# Mutating a minibinder against LpqH, round by round

Target, the mycobacterial lipoprotein LpqH: MRFRPSALAVAAAAVVSGCGLTGSTPTEPSAQSGEVTVDGTTVETQSVECTRQEWTLLIDASAKPGRAEVFLELGGAQPIVRTVNIQNINDLNGVAGGDNGKAEATNDGSIYTISGTVVGSDPGNPGQSRTMPFEIKAPC

Starting binder, a helical minibinder of 92 residues: SKLEKIVSKRKFSEDIKEIIRRSVKKYFGDFQDPQFGALLNLFLDFYKERGIKSGRLFKRHLEKFLIILKRNSSFKDIIKQFLKLRKEIEAQ

Modelled complex:
Amino acid sequence: MRFRPSALAVAAAAVVSGCGLTGSTPTEPSAQSGEVTVDGTTVETQSVECTRQEWTLLIDASAKPGRAEVFLELGGAQPIVRTVNIQNINDLNGVAGGDNGKAEATNDGSIYTISGTVVGSDPGNPGQSRTMPFEIKAPC
Amino acid sequence: SKLEKIVSKRKFSEDIKEIIRRSVKKYFGDFQDPQFGALLNLFLDFYKERGIKSGRLFKRHLEKFLIILKRNSSFKDIIKQFLKLRKEIEAQ
Repeated sequence: MRFRPSALAVAAAAVVSGCGLTGSTPTEPSAQSGEVTVDGTTVETQSVECTRQEWTLLIDASAKPGRAEVFLELGGAQPIVRTVNIQNINDLNGVAGGDNGKAEATNDGSIYTISGTVVGSDPGNPGQSRTMPFEIKAPC
Repeated sequence: SKLEKIVSKRKFSEDIKEIIRRSVKKYFGDFQDPQFGALLNLFLDFYKERGIKSGRLFKRHLEKFLIILKRNSSFKDIIKQFLKLRKEIEAQ
């Protein structure tokens, strides 16, 4: 078995039976749910975990399937996006960080909005990069 | 290579760049994973802001970070260990 990094993929079967409300005016997002948009397609995230340590913030937004992960630094006037990792959202993967993609973050007091571009592999041509617009809305 | 794209843009000395090339090749060979590239850039950006006082210490810390990447499968665990390593570096 060969992995990057070396780990067994253990599917922790945390079955979350959530009841969605239908047929009414959308309410404001809860503190536990968010959205991820990649290449124009939006997916609701079932849970958002925010871990703050001093002036850093780690956001882990889980969809079913896939996830979006963001590492922010908060010590300045605006949040600084250090890295974005989008995994298996609408069958798409992408990263932002360093010279890959661009990302910026804003906070309206309750929701972090991280947006810009991510770079992933082109599924039809694995040797080529594909740059995609993205947006993550994460209640923290 | 993807590694050279990351390294050639940095304003490190050639000695430091060679440490990065050799250490990354030792632990990961010729990587293709964009996630690895982003995480390597996360580490290198910390040193851009801090500066490098000793090539020997830099190599030691870089290899600790590469071991963190190799031993951890989740982004959360990698970032947690990176922050711990960053505090260790700052204490020196």

The site lay mostly on the target's strands, where hydrophobic L58, F71 and V95 sat among charged residues such as E49, E73 and R82, beside a loop running from G97 to N100. The binder approached it mainly with helices 3 and 5.

All structures and effects on binding described here were computed, not measured. Each round applied a pair of mutations to the parent, the best design up to that point.

## Round 1: L69M and F75E

For the L69M/F75E variant, predicted binding weakened sharply. Binder L69, in helix 4, had no stable contact, but F75 in helix 5 had rested on target L58, E69, V70, F71 and T83. The variant could not be placed reliably. A carboxylate probably suited this partly hydrophobic, partly acidic patch poorly.

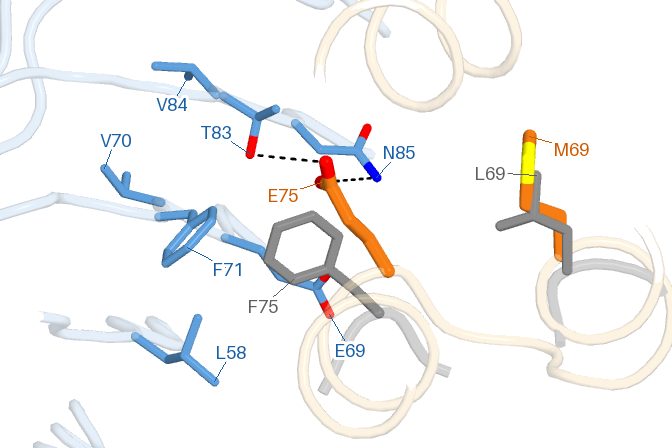
F75E and L69M with target L58, E69, F71 and T83, showing old side chains in gray, new ones in orange and target residues in blue. Here and below, any dashes link polar atoms that lie close in one sampled model; a bond that most other predictions lack is treated as absent in the text.

## Round 2: K9Y and L69V

K9Y with L69V brought essentially no computed change in binding, and the parent stayed. In helix 1, tyrosine gave up the lysine's contact with target D99, but the pose shifted and binder S8 took it over, perhaps compensating. Binder position 69 remained unengaged.

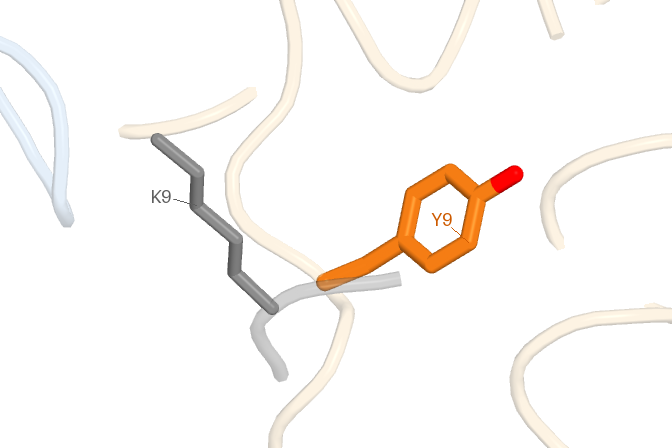
K9Y, with the old binder laid onto the new pose.

## Round 3: K70R and R86A

As far as predicted binding went, K70R with R86A was detrimental. Neither side chain at binder position 70, in helix 4, held a contact. Alanine in helix 5 removed the salt bridge from binder R86 to target E73, the likelier cause of the loss.

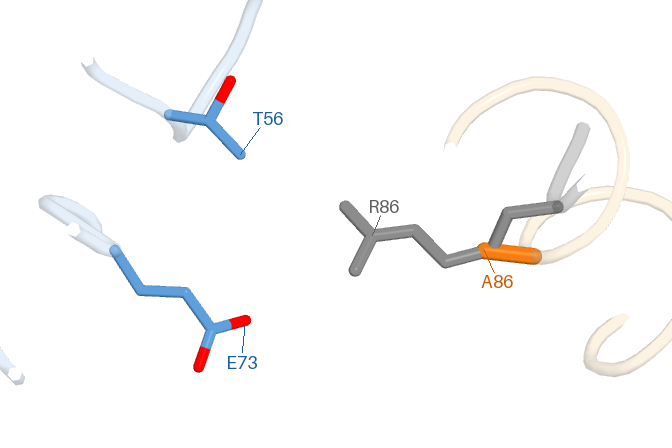
R86A with target T56 and E73.

## Round 4: L42F and K76A

With L42F and K76A, modelled target engagement fell far below the parent's. Binder L42, in helix 3, had lain against target F71 and R82, while K76, in helix 5, had paired with target E49 and touched target L58. No dependable pose emerged. Crowding by the ring, loss of the salt bridge, or both could have been responsible.

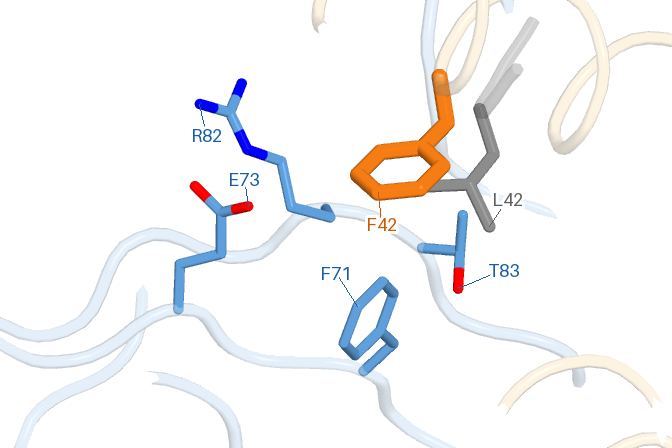
L42F with target F71, E73, R82 and T83.

## Round 5: A38V and K87R

According to the model, A38V with K87R raised affinity, and this variant became the parent. In helix 3, alanine had reached only target V95; valine also met target T83, A96, G97 and N100, suggesting that its branched side chain filled spare room. K87R, in helix 5, traded a salt bridge with target E54 for a glancing contact with target Q53. The pose also shifted, pairing binder K76 with target D60, so valine could not take sole credit.

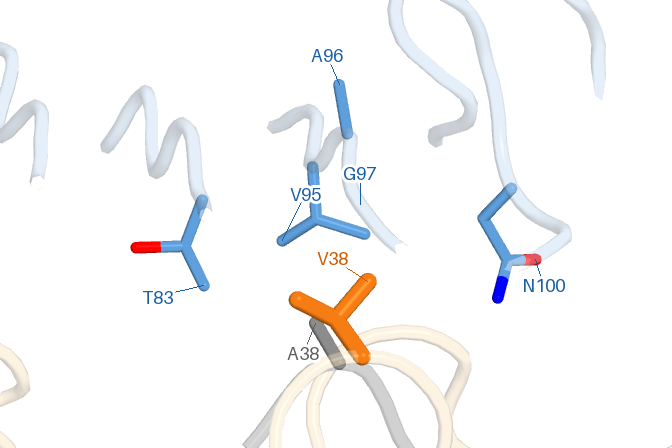
A38V with target T83, V95, A96, G97 and N100.

## Round 6: R22E and Q35V

For the R22E/Q35V variant, predicted binding strength held about level, and the parent was retained. Binder position 22, in helix 2, made no lasting contact either way. In helix 3, Q35 had leaned on target V95, whereas valine only grazed target N85 and V95. As the pose moved, binder F75 regained target L58 and binder K76 left target D60, changes that may have offset each other.

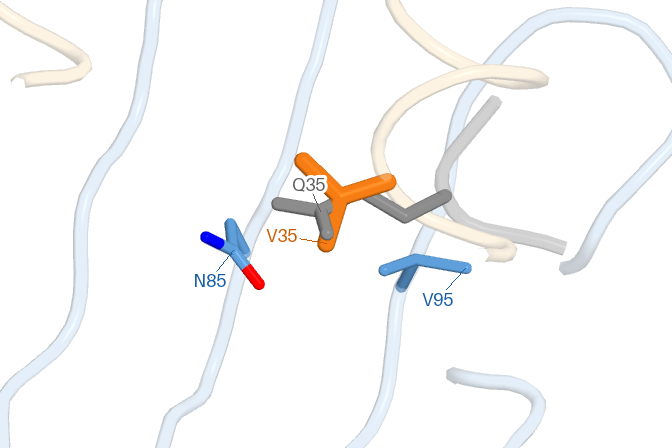
Q35V with target N85 and V95.

## Round 7: Q35N and R86W

Q35N with R86W produced a large computed decrease in binding. The shorter asparagine just brushed target N85 and V95, much as the tolerated valine had. Tryptophan lay against target W55 but gave up the salt bridge to target E73. As in round 3, losing that charge pair was a plausible cause, although the shifted pose also cost binder K76 its bonds to target D60 and E69.

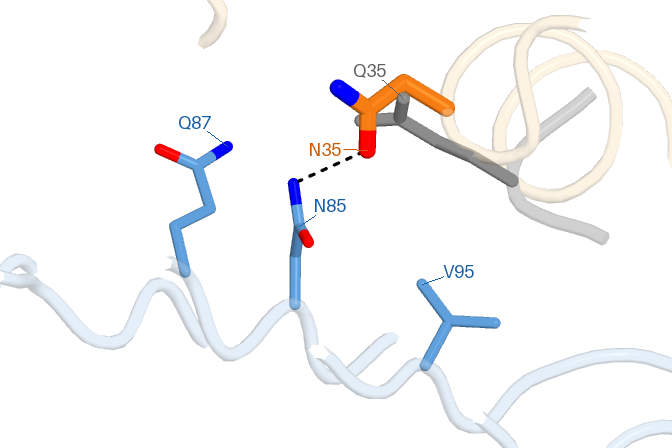
Q35N with target N85, Q87 and V95.

## Round 8: K2S and E49L

In terms of predicted binding, K2S with E49L was neutral, and neither was kept. Binder position 2, in helix 1, had no partner before or after. Binder E49, in helix 3, had formed a salt bridge with target R82 while sitting near the like charge of target E73. Leucine removed both the attraction and the repulsion, which may have cancelled out.

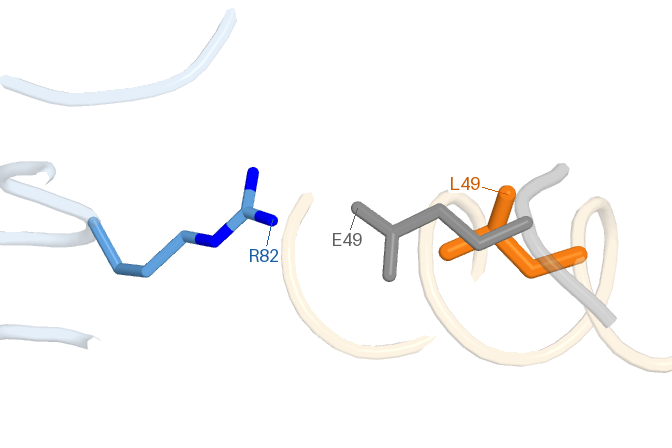
E49L with target R82.

## Round 9: E49R and F82Y

With E49R and F82Y, modelled engagement improved, and both were carried forward. In helix 5, binder F82 had scarcely reached target F71, whereas tyrosine settled against it. Arginine at binder position 49 ended the repulsion with target E73 but put a positive charge near target R82. Closer aromatic packing may have outweighed that cost, though the pose shifted and neither mutation was tested alone.

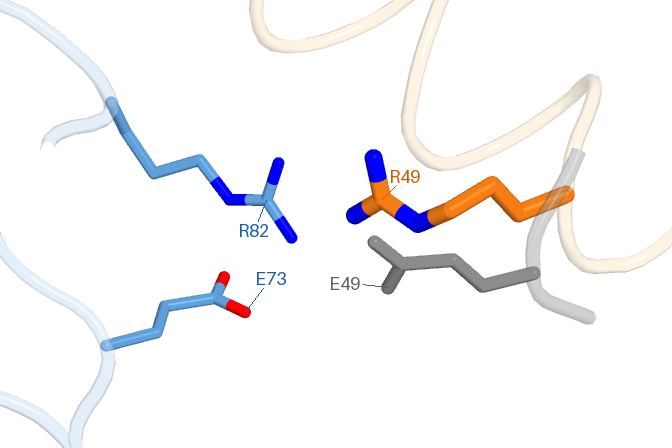
E49R with target E73 and R82.

## Round 10: V38A and R49E

The model suggested that V38A with R49E lowered affinity. Alanine only skimmed target T83, V95 and A96, where valine had fitted closely. Glutamate restored the salt bridge to target R82, but that apparently could not make up for the looser packing.

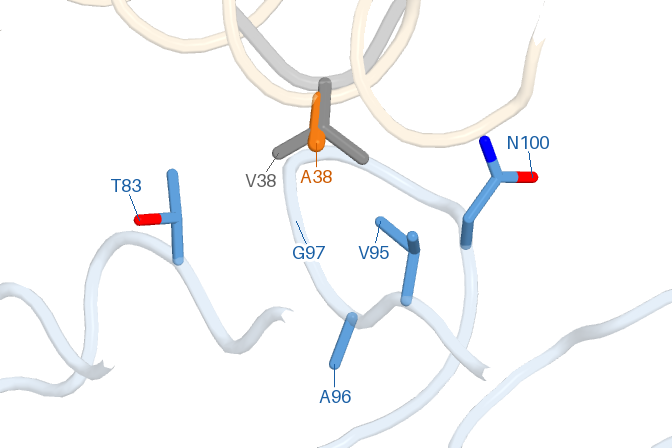
V38A with target T83, V95, A96, G97 and N100.

## Round 11: V38A and L42I

For the V38A/L42I variant, predicted binding weakened. Isoleucine kept the leucine's contacts with target F71, R82 and T83, while alanine rested on target G97 in place of valine's T83, V95 and A96. This again pointed to the smaller side chain at binder position 38.

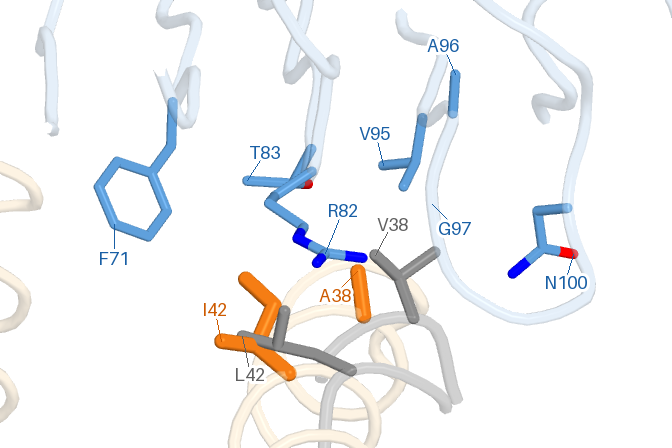
V38A and L42I with target F71, R82, T83, V95, A96 and G97.

## Round 12: P34F and F75L

P34F with F75L gave a computed decrease in binding. In helix 3, phenylalanine kept the proline's contact with target V95 and added target V119, G120 and S121. Leucine at binder position 75 met target L58 and E69 but lost target V70 and F71, and binder I79 left target L58. Giving up the broad ring of F75 may have cost more than the new contacts supplied.

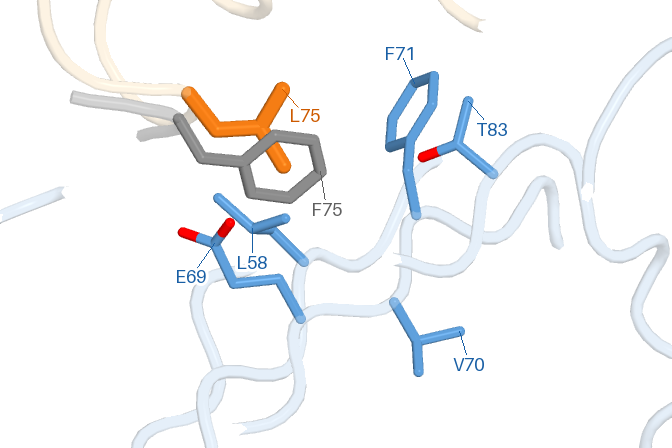
F75L with target L58, E69, V70, F71 and T83.

## Round 13: V38N and I79F

For predicted binding, V38N with I79F was strongly detrimental. Asparagine replaced valine's nonpolar packing with hydrogen bonds to target N100 and the backbone of target A96, plus a contact with target G97. In helix 5, phenylalanine touched target L58 and F71, as isoleucine had. The hydrogen bonds may not have repaid the cost of stripping water from an amide, or the larger ring may have forced the accompanying shift in pose.

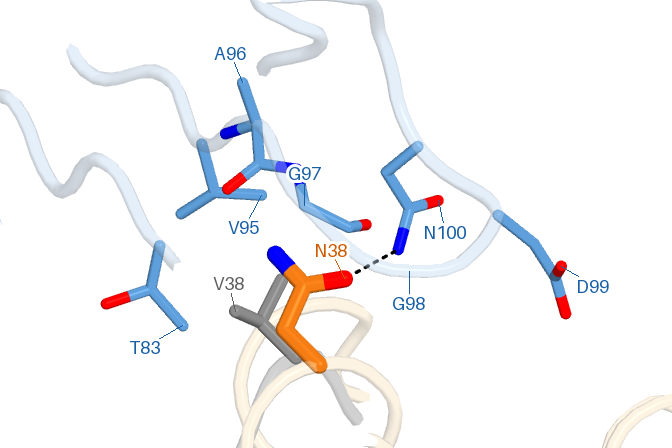
V38N with target T83, V95, A96, G97 and N100.

## Round 14: V38G and L69M

With V38G and L69M, modelled engagement was greatly reduced relative to the parent. Glycine hardly reached target T83 and V95, and as the binder moved, its P34, L42 and L83 each lost a contact. Binder position 69 still had no stable partner, making the missing valine side chain, and perhaps glycine's tendency to loosen helices, the likelier explanation.

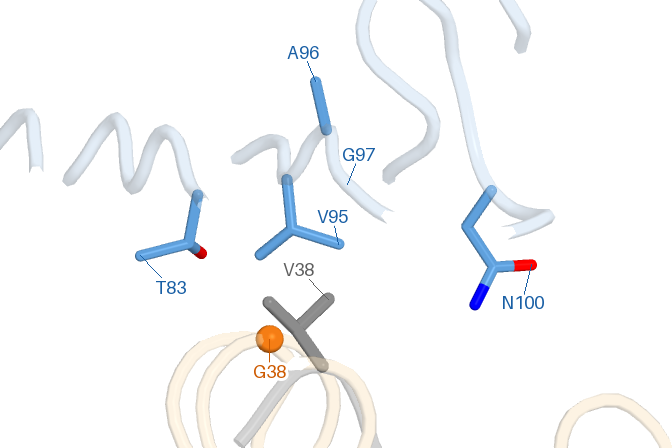
V38G with target T83, V95, A96, G97 and N100.

## Round 15: F36K and S73F

Per the model, F36K with S73F probably left affinity unchanged, and the parent stood. Binder position 36, in helix 3, held no contact in either form. S73, in a binder loop, had only brushed target R2, F3 and R4, so little seemed lost when phenylalanine did not engage them.

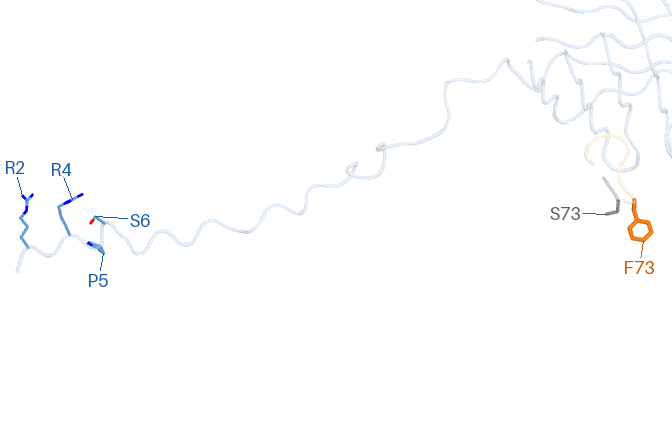
S73F with target R2, R4, P5 and S6.

## Round 16: P34L and N41S

For the P34L/N41S variant, predicted binding strengthened, and both mutations were kept. Where proline had met target V95, leucine lay on target V119 and G120. Serine, also in helix 3, reduced the asparagine's packing on target G98 to a light touch on target G98 and D99. The new hydrophobic contact may explain the gain, but the pose shifted too, bringing binder L83 onto target F71 as binder F75 left it and met target N85.

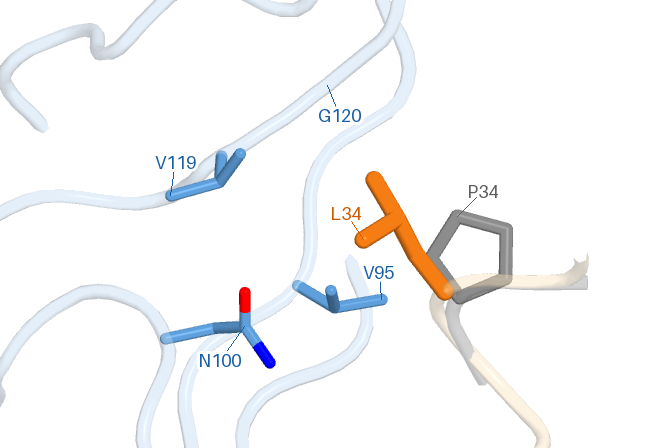
P34L with target V95, N100, V119 and G120.

## The resulting design

The best design came from round 16. It carried P34L, A38V, N41S, E49R, F82Y and K87R, and its predicted binding was far better than that of the starting binder.

Final sequence: SKLEKIVSKRKFSEDIKEIIRRSVKKYFGDFQDLQFGVLLSLFLDFYKRRGIKSGRLFKRHLEKFLIILKRNSSFKDIIKQYLKLRREIEAQ

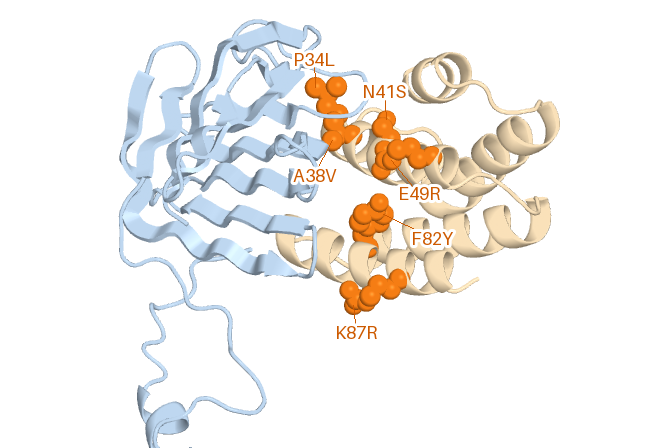
The final complex, with the target in pale blue, the binder in pale orange and side chains that differ from the start as orange spheres.

## What LpqH wants from a binder

The predictions favored hydrophobic packing from helices 3 and 5, bordered by positive charges, although paired mutations leave each position's role an inference. On helix 3, they favored valine at 38 against target T83 and V95 to G97, leucine at 34 against target V119 and G120, and the original leucine at 42. On helix 5, they favored phenylalanine at 75, with binder I79, Y82 and L83 gathered around target F71.

The preferred charges complemented the site's acids. In the final model, binder K76 paired with target E49, binder R49 and R86 with target E73, and binder R10 with target D99. Binder position 49 also tolerated leucine, so its charge appeared less important.

The predictions argued against a smaller or polar residue at binder position 38, glutamate or leucine at 75, and removing the charge at 86. On thinner evidence, they also disfavored phenylalanine at 42 or 79 and alanine at 76.